# Designing a minibinder for a putative dsRNA-binding protein

The target is a putative dsRNA-binding protein from Hoylesella saccharolytica.

Target sequence: MEKSIKKIINGVKCEFYLTEDGKYTVRVKDNEEATRKLLGACKHKSVRADKLHFFIRGIKEKIENGALEGEPIKNISFEDAPQPNDNPIIRLGELIQKIYGENIETEVLSVLGDDHCPLVTVRITLPNGDYETASAGNQKVARKIAAKKLLDRIG

Starting binder: WRKRFFRRRSDDELDEEIRKIIEDVQDIIDIFYILEENGLSPDTKKFLIKELEEQKEKVERLMKDNPDSQQLKALLIVVDDLLEEVKRD

Structure prediction before any mutation:
Amino acid sequence: MEKSIKKIINGVKCEFYLTEDGKYTVRVKDNEEATRKLLGACKHKSVRADKLHFFIRGIKEKIENGALEGEPIKNISFEDAPQPNDNPIIRLGELIQKIYGENIETEVLSVLGDDHCPLVTVRITLPNGDYETASAGNQKVARKIAAKKLLDRIG
Amino acid sequence: WRKRFFRRRSDDELDEEIRKIIEDVQDIIDIFYILEENGLSPDTKKFLIKELEEQKEKVERLMKDNPDSQQLKALLIVVDDLLEEVKRD
């Protein structure tokens, strides 16, 4: 359900999301005027999936070069509406408790980079010794990825 | 140029280059998992592999000049694990 990549670029909270046309575009969270300015500075206002990495780089460059300088900063937050109940960590935990009567084990293997922009690697280990690892920009996302990998393996 | 004795400045330049690699790797991670939801096309898979291999080369190049860096060693492990995952059918 979460169909967006969320980035904070020079304090600007950006979401890259899939539109009905099957292309990816960007918005500044809760700021339509800034979104309009940012896209107005772009040659391409949306891209197909295979160019998404290039599009993200271009948006980073434009913001870093002052495309939104002077915009009033509205109260911008990535604290979204309540998340869907479909949480792979919870599903994995419930499944493993049902199968083994035990809990999954989670550990942080590494945290790389600066505190405000870390690359976090975690491992989830099942009672039978099976494990998966995953890396992401925060521990919560990394845990969800590892849990989903384990669910896919079990299922 | 006589190296300019950049010991402290070379450390700052190294930290900045590592930060940029980490940022690029984070972007690749985000793209991979959002696109994986809809199934990766062969062209998208090739693109992500190419991007990760470029980051790996940057890490390896930095490791040559900084063989004792635990951060670079850990970063290489992360990049290699991602490559294995993206290549998986």

All structures and outcomes here are computed predictions, and experiments might show something different.

## V78Y + E85D

In binder helix 3, V78 grazes target L112, L119, T121 and S135, while E85 forms a salt bridge with target K149. Which way does predicted binding move with V78Y + E85D?

Downward, so the starting design remains the incumbent. The mutant cannot be placed reliably on the target. Tyrosine may be too bulky or aspartate too short, but both are guesses.

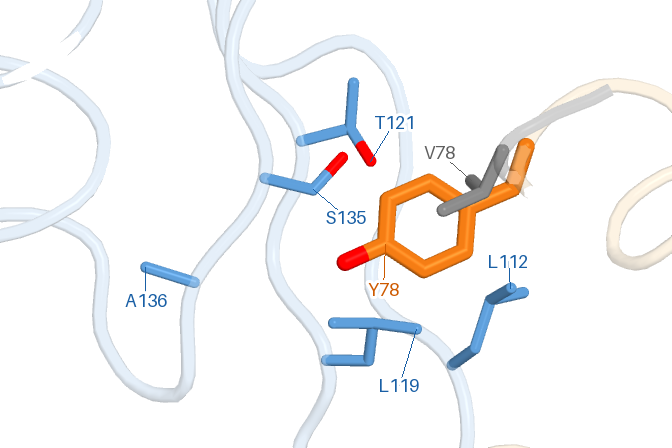
V78Y overlaid on the earlier pose, with the old side chain gray, the new one orange, and target L112, L119, T121 and S135 blue. The close-ups each come from a single predicted structure, whose polar contacts are dashed; the text counts only contacts that most of the models share.

## F47S

F47, in binder helix 2, rests against target H53. Does F47S favor or disfavor predicted binding?

It favors it strongly, and this mutant becomes the incumbent. Serine nestles against target D50 and hydrogen-bonds to its backbone and to H53. A small hydroxyl group probably suits this polar patch better than a large hydrophobic ring.

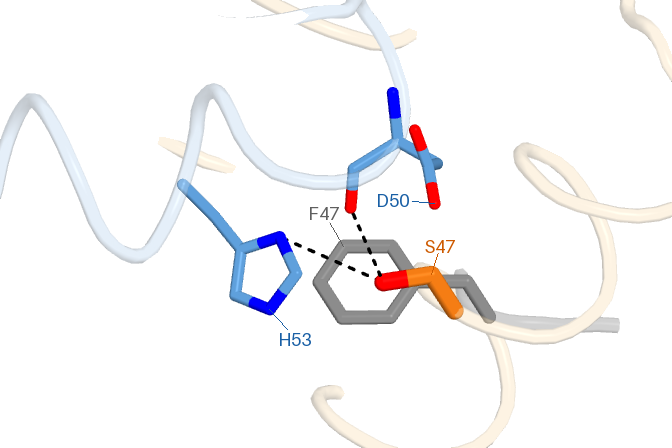
F47S beside target D50 and H53.

## S47N + V78I

Binder S47 now hydrogen-bonds to target D50 and H53, while V78 only skims the surface around target L112. Is S47N + V78I expected to make the binder stick better?

No, predicted binding worsens. Isoleucine settles against target L112 and L119, but asparagine keeps only the backbone bond to D50. Losing the H53 bond may outweigh the added packing, though neither change is tested alone.

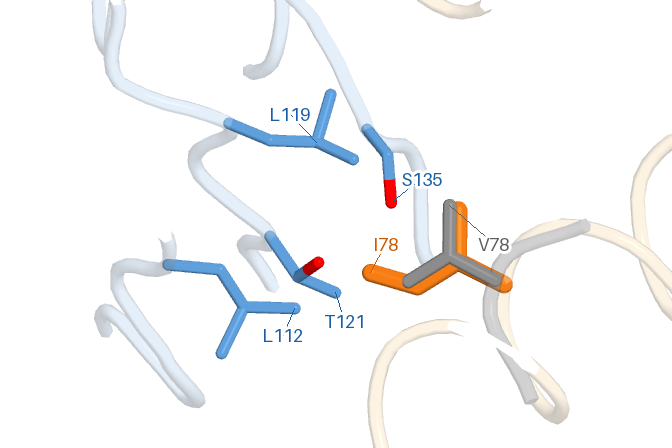
V78I among target L112, L119, T121 and S135.

## D30A + L75E

D30, in binder helix 1, touches target I5 and pairs with K7; L75, in helix 3, leans on target L112. Where does D30A + L75E send computed binding?

Downward. Alanine keeps I5 but loses the salt bridge, and glutamate finds no lasting partner. The binder shifts, giving up contacts at target P118, S135 and I145. Removing a paired charge and putting a charge beside a leucine are both plausible costs.

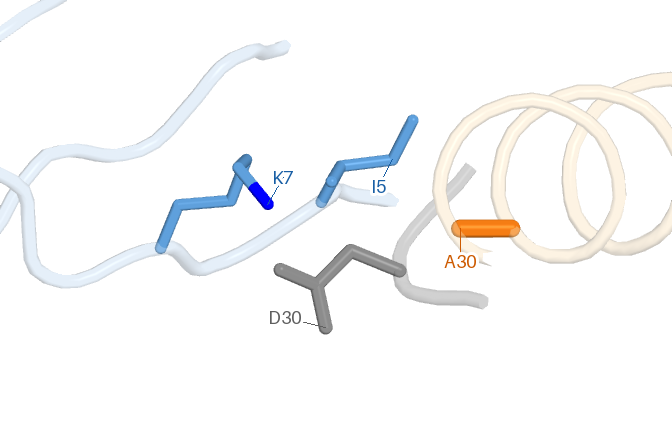
D30A beside target I5 and K7.

## D24Y

D24, in binder helix 1, just reaches target R57. Does D24Y help or hinder predicted binding?

It hinders it. The tyrosine lies against target H53, while hydrogen bonds vanish between binder E51 and H53 and between binder Q71 and the target's G113 backbone. The ring may unsettle polar contacts worth more than its packing.

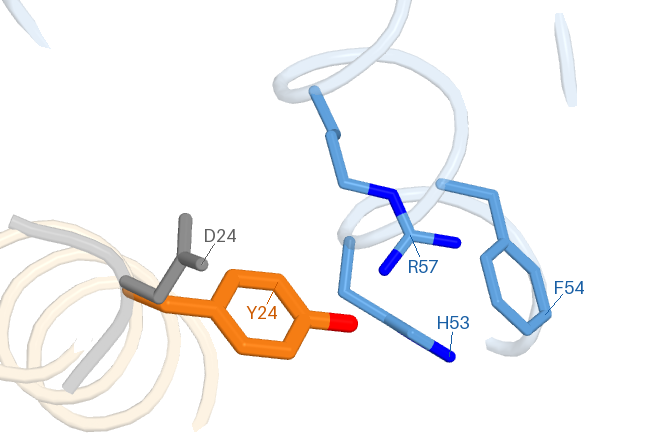
Binder D24Y near target H53, F54 and R57.

## I34S

I34, in binder helix 1, covers target K3, S4 and I5. Should I34S tighten the modelled grip?

No, predicted binding stays roughly where it was, and the incumbent stands. Serine keeps only I5, and binder L35 leaves target A49, while binder D43 meets the like-charged target D50. Isoleucine's bulk appears dispensable here.

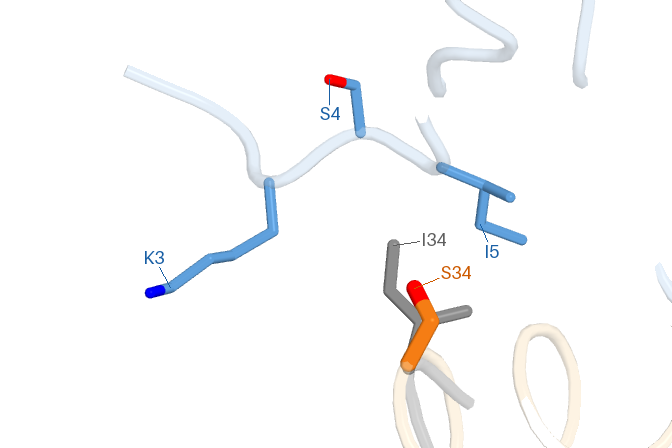
I34S beside target K3, S4 and I5.

## I22F

I22, in binder helix 1, sits against target L112. Which way does predicted binding move with I22F?

Nowhere much, so I22 stays. Phenylalanine meets target L119 instead, and the binder shifts, losing contacts at target P118, S135 and I145 while binder D43 and T44 engage target D50. The gains and losses may cancel.

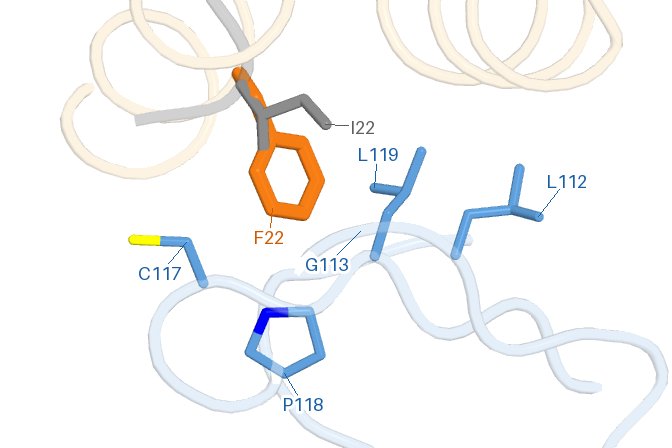
I22F near target L112, C117, P118 and L119.

## A74H

A74, in binder helix 3, also touches target L112. Does A74H favor or disfavor computed binding?

It does neither, and alanine stays. Histidine touches the same leucine, suggesting room for a larger side chain but little for it to gain.

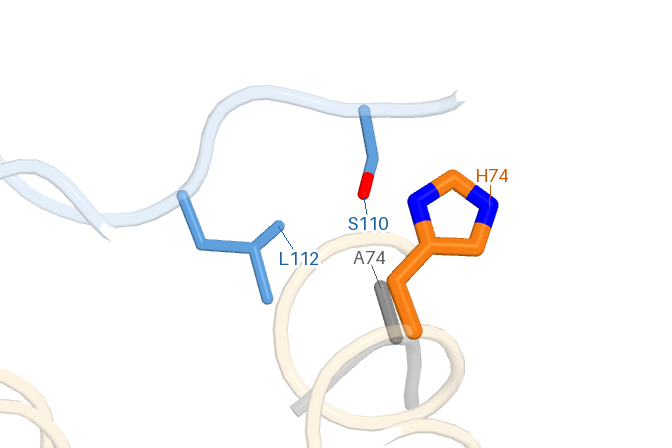
A74H beside target S110 and L112.

## R4H + Q26T

Binder R4 lies in a loop without a stable target partner, while Q26, in helix 1, hydrogen-bonds to the backbone of target P118. Is R4H + Q26T expected to bind better?

No, predicted binding is about level, and neither change is kept. Histidine is likewise unengaged, and threonine only brushes target K7, P118, L119 and G137. The glutamine's hydrogen bond seems nonessential.

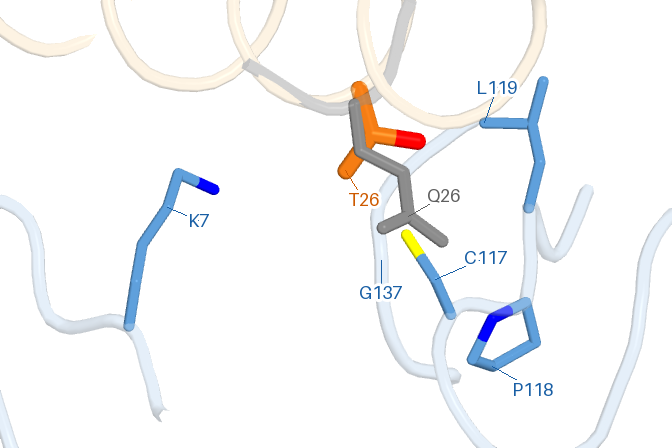
Q26T among target K7, P118, L119 and G137.

## D27Y

D27, in binder helix 1, forms salt bridges with target K7 and K60. Where does D27Y take modelled binding?

Downward. Tyrosine merely grazes target R57, and although binder I22 gains target C117, packing farther along the helix is lost at target I56, S4 and Y24. The lysines probably need a negative partner here.

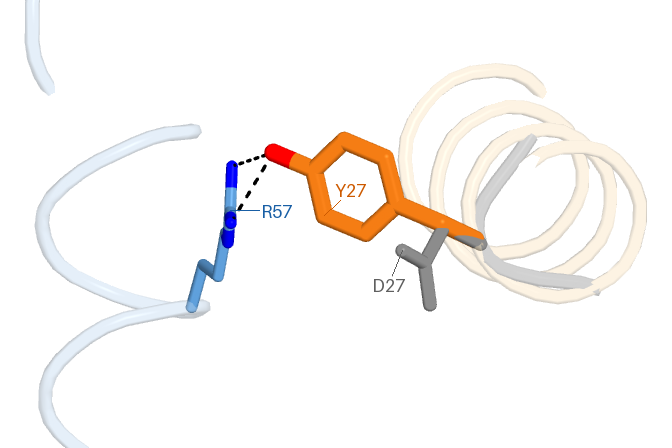
D27Y near target R57, with the old binder overlaid on the new pose.

## Q26W

Binder Q26 still hydrogen-bonds to the target's loop backbone at P118. Does Q26W help or hinder predicted binding?

It hinders it severely. Tryptophan presses against target C117, P118 and G137, the binder moves, and its Q71 loses the bond to target G113. Since threonine is tolerated, excess bulk is a likelier cause than the missing glutamine bond.

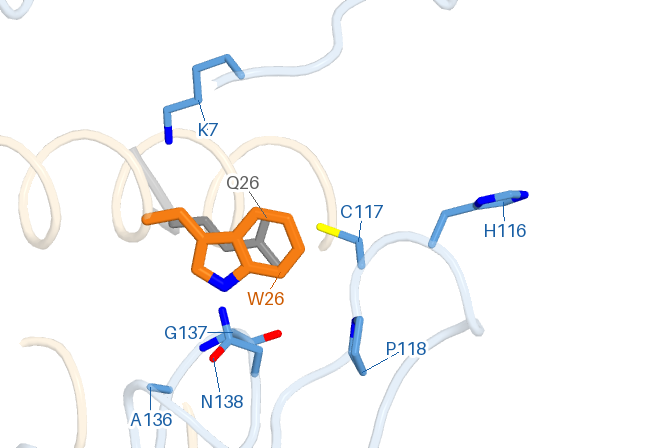
Q26W among target C117, P118, G137 and their neighbors.

## D30W + I34V

Binder D30 pairs with target K7 and touches I5, while binder I34 spans target K3 to I5. Is D30W + I34V expected to make the binder stick better?

No, predicted binding is far worse. Tryptophan contacts target I5 and V141 and hydrogen-bonds to the S4 backbone, but the salt bridge is gone; valine keeps only I5. Because position 34 tolerates serine, suspicion falls on D30W, though it is not tested alone.

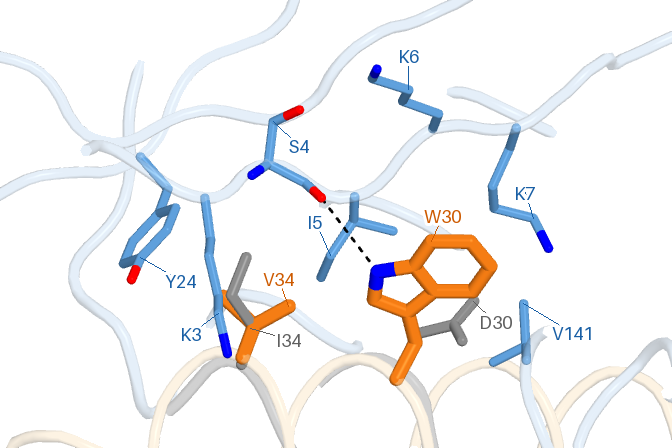
D30W + I34V near target K3, S4, I5, K7 and V141.

## E23I + E37Y

In binder helix 1, E23 touches target C117 and E37 forms a salt bridge with target K3. Which way does computed binding move with E23I + E37Y?

Downward. Both new side chains touch the same partners, and binder R19 and Q71 add packing, but the charge pair with K3 disappears. That loss may be the cost, although isoleucine could share the blame.

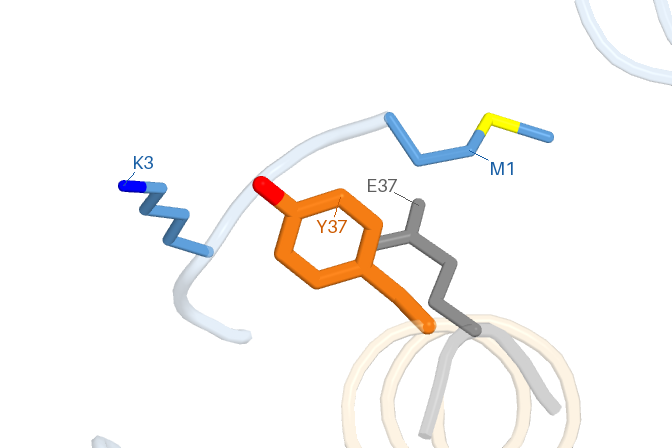
E37Y beside target M1 and K3.

## E23S + T44V

Binder E23 rests on target C117, and T44, in helix 2, on target D50. Does E23S + T44V favor or disfavor predicted binding?

It favors it, and both changes join F47S in the incumbent. Serine hydrogen-bonds to target K60, and valine reaches target A49 as well as D50. Binder D43 gains a salt bridge with target R48 despite nearing the negative D50, while binder Q71 loses its backbone partner. Either change could supply the benefit.

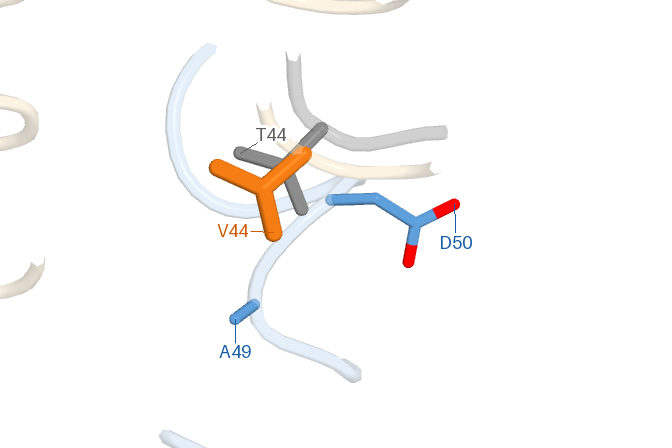
T44V beside target A49 and D50.

## Y33M

Y33, in binder helix 1, leans on target I145. Should Y33M strengthen the modelled grip?

No, predicted binding hardly moves, so tyrosine stays. Methionine reaches target V141 as well as I145, but binder D43 loses its salt bridge with target R48. Either side chain seems able to cover this hydrophobic spot.

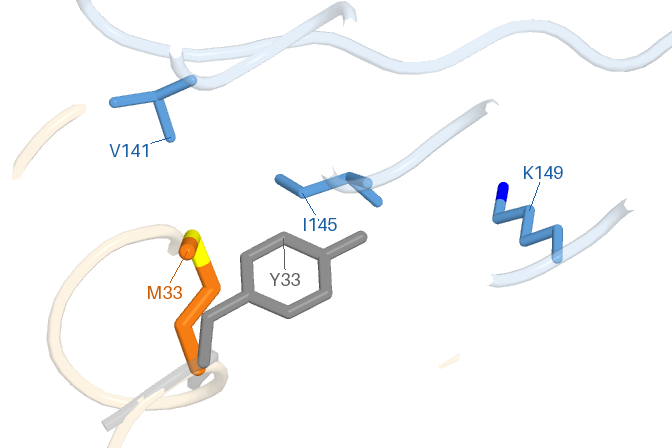
Y33M near target V141, I145 and K149.

## I34F + L35F

In binder helix 1, I34 lies along target K3, S4 and I5, and L35 meets target Y24 and A49. Where does I34F + L35F send predicted binding?

Upward, making this mutant the incumbent. Both rings keep the old partners, with F34 adding target Y24 and F35 adding target L52. Binder Q71 also regains its bond to target G113. The larger side chains probably fill this largely hydrophobic patch more fully, though their separate shares are unknown.

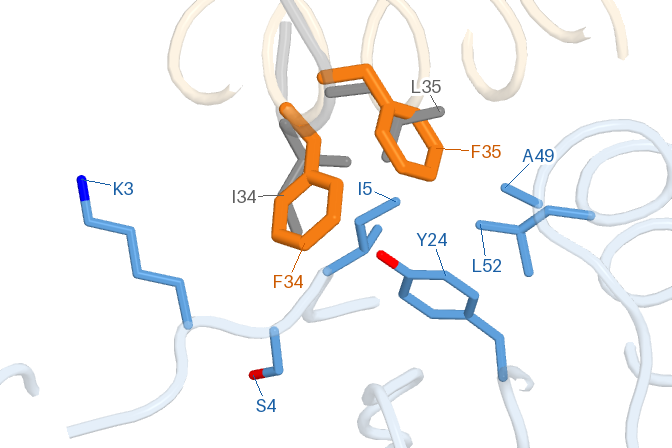
I34F + L35F among target K3, S4, I5, Y24, A49 and L52.

## E51R

E51, in binder helix 2, touches target H53 and forms a salt bridge with R57. Does E51R help or hinder computed binding?

Neither, and glutamate stays. Arginine gives up the bridge but stretches along target H53 and F54, while binder D24 and I28 also meet H53. The added packing may offset the lost charge pair.

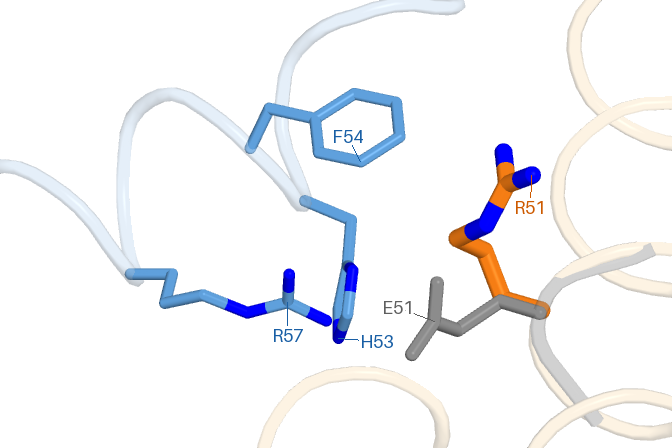
E51R beside target H53, F54 and R57.

## I22V + E51D

Binder I22 contacts target L112, and binder E51 engages target H53 and R57. Is I22V + E51D expected to bind better?

No, predicted binding weakens, and the incumbent stands. Valine touches target L112, G113 and L119, and aspartate keeps glutamate's partners, so the local contacts do not explain the drop. It may reflect losses elsewhere, including binder R19's salt bridge with target D114 and binder Q71's bond to G113.

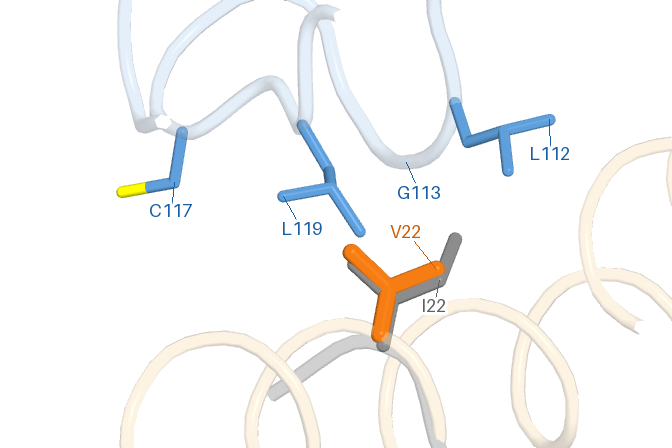
I22V near target L112, G113, C117 and L119.

## The final design and what this target wants

The best design carries E23S + I34F + L35F + T44V + F47S. It has a confidently modelled interface and is predicted to bind far better than the start.

Final binder: WRKRFFRRRSDDELDEEIRKIISDVQDIIDIFYFFEENGLSPDVKKSLIKELEEQKEKVERLMKDNPDSQQLKALLIVVDDLLEEVKRD

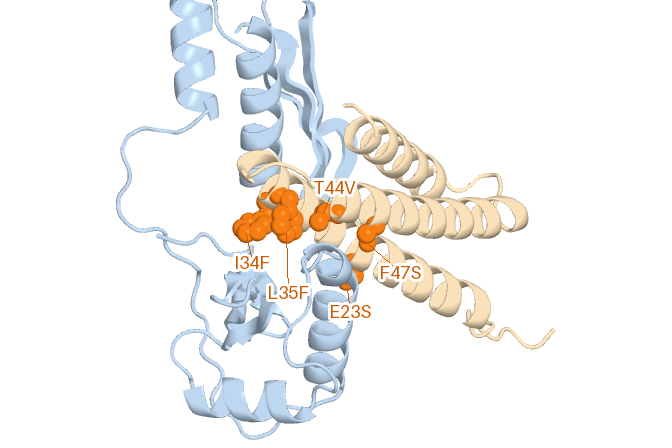
The final complex, with the target pale blue, the binder pale orange, and side chains that differ from the start as orange spheres.

The predictions favor an interface carried mainly by binder helix 1. Acidic side chains at 27, 30 and 37 face the target's lysines K3, K7 and K60, and every mutant removing one fares worse, though only D27 is changed alone. Hydrophobic residues at 31, 34 and 35 cover the surface around target I5, Y24 and L52, with phenylalanines at 34 and 35 favored as a pair.

On helix 2, the clearest preference is serine at 47, hydrogen-bonding to target D50 and H53. Valine at 44 is favored together with serine at 23 in helix 1. Binder positions 33, 51 and 74 each accept a quite different side chain without predicted gain.

The predictions argue against large rings at binder positions 24, 26, 27 and 47 and, less certainly, against rings at 30 and 78 or a negative charge at 75. Added bulk appears most useful where it extends hydrophobic packing and leaves the polar partnerships intact.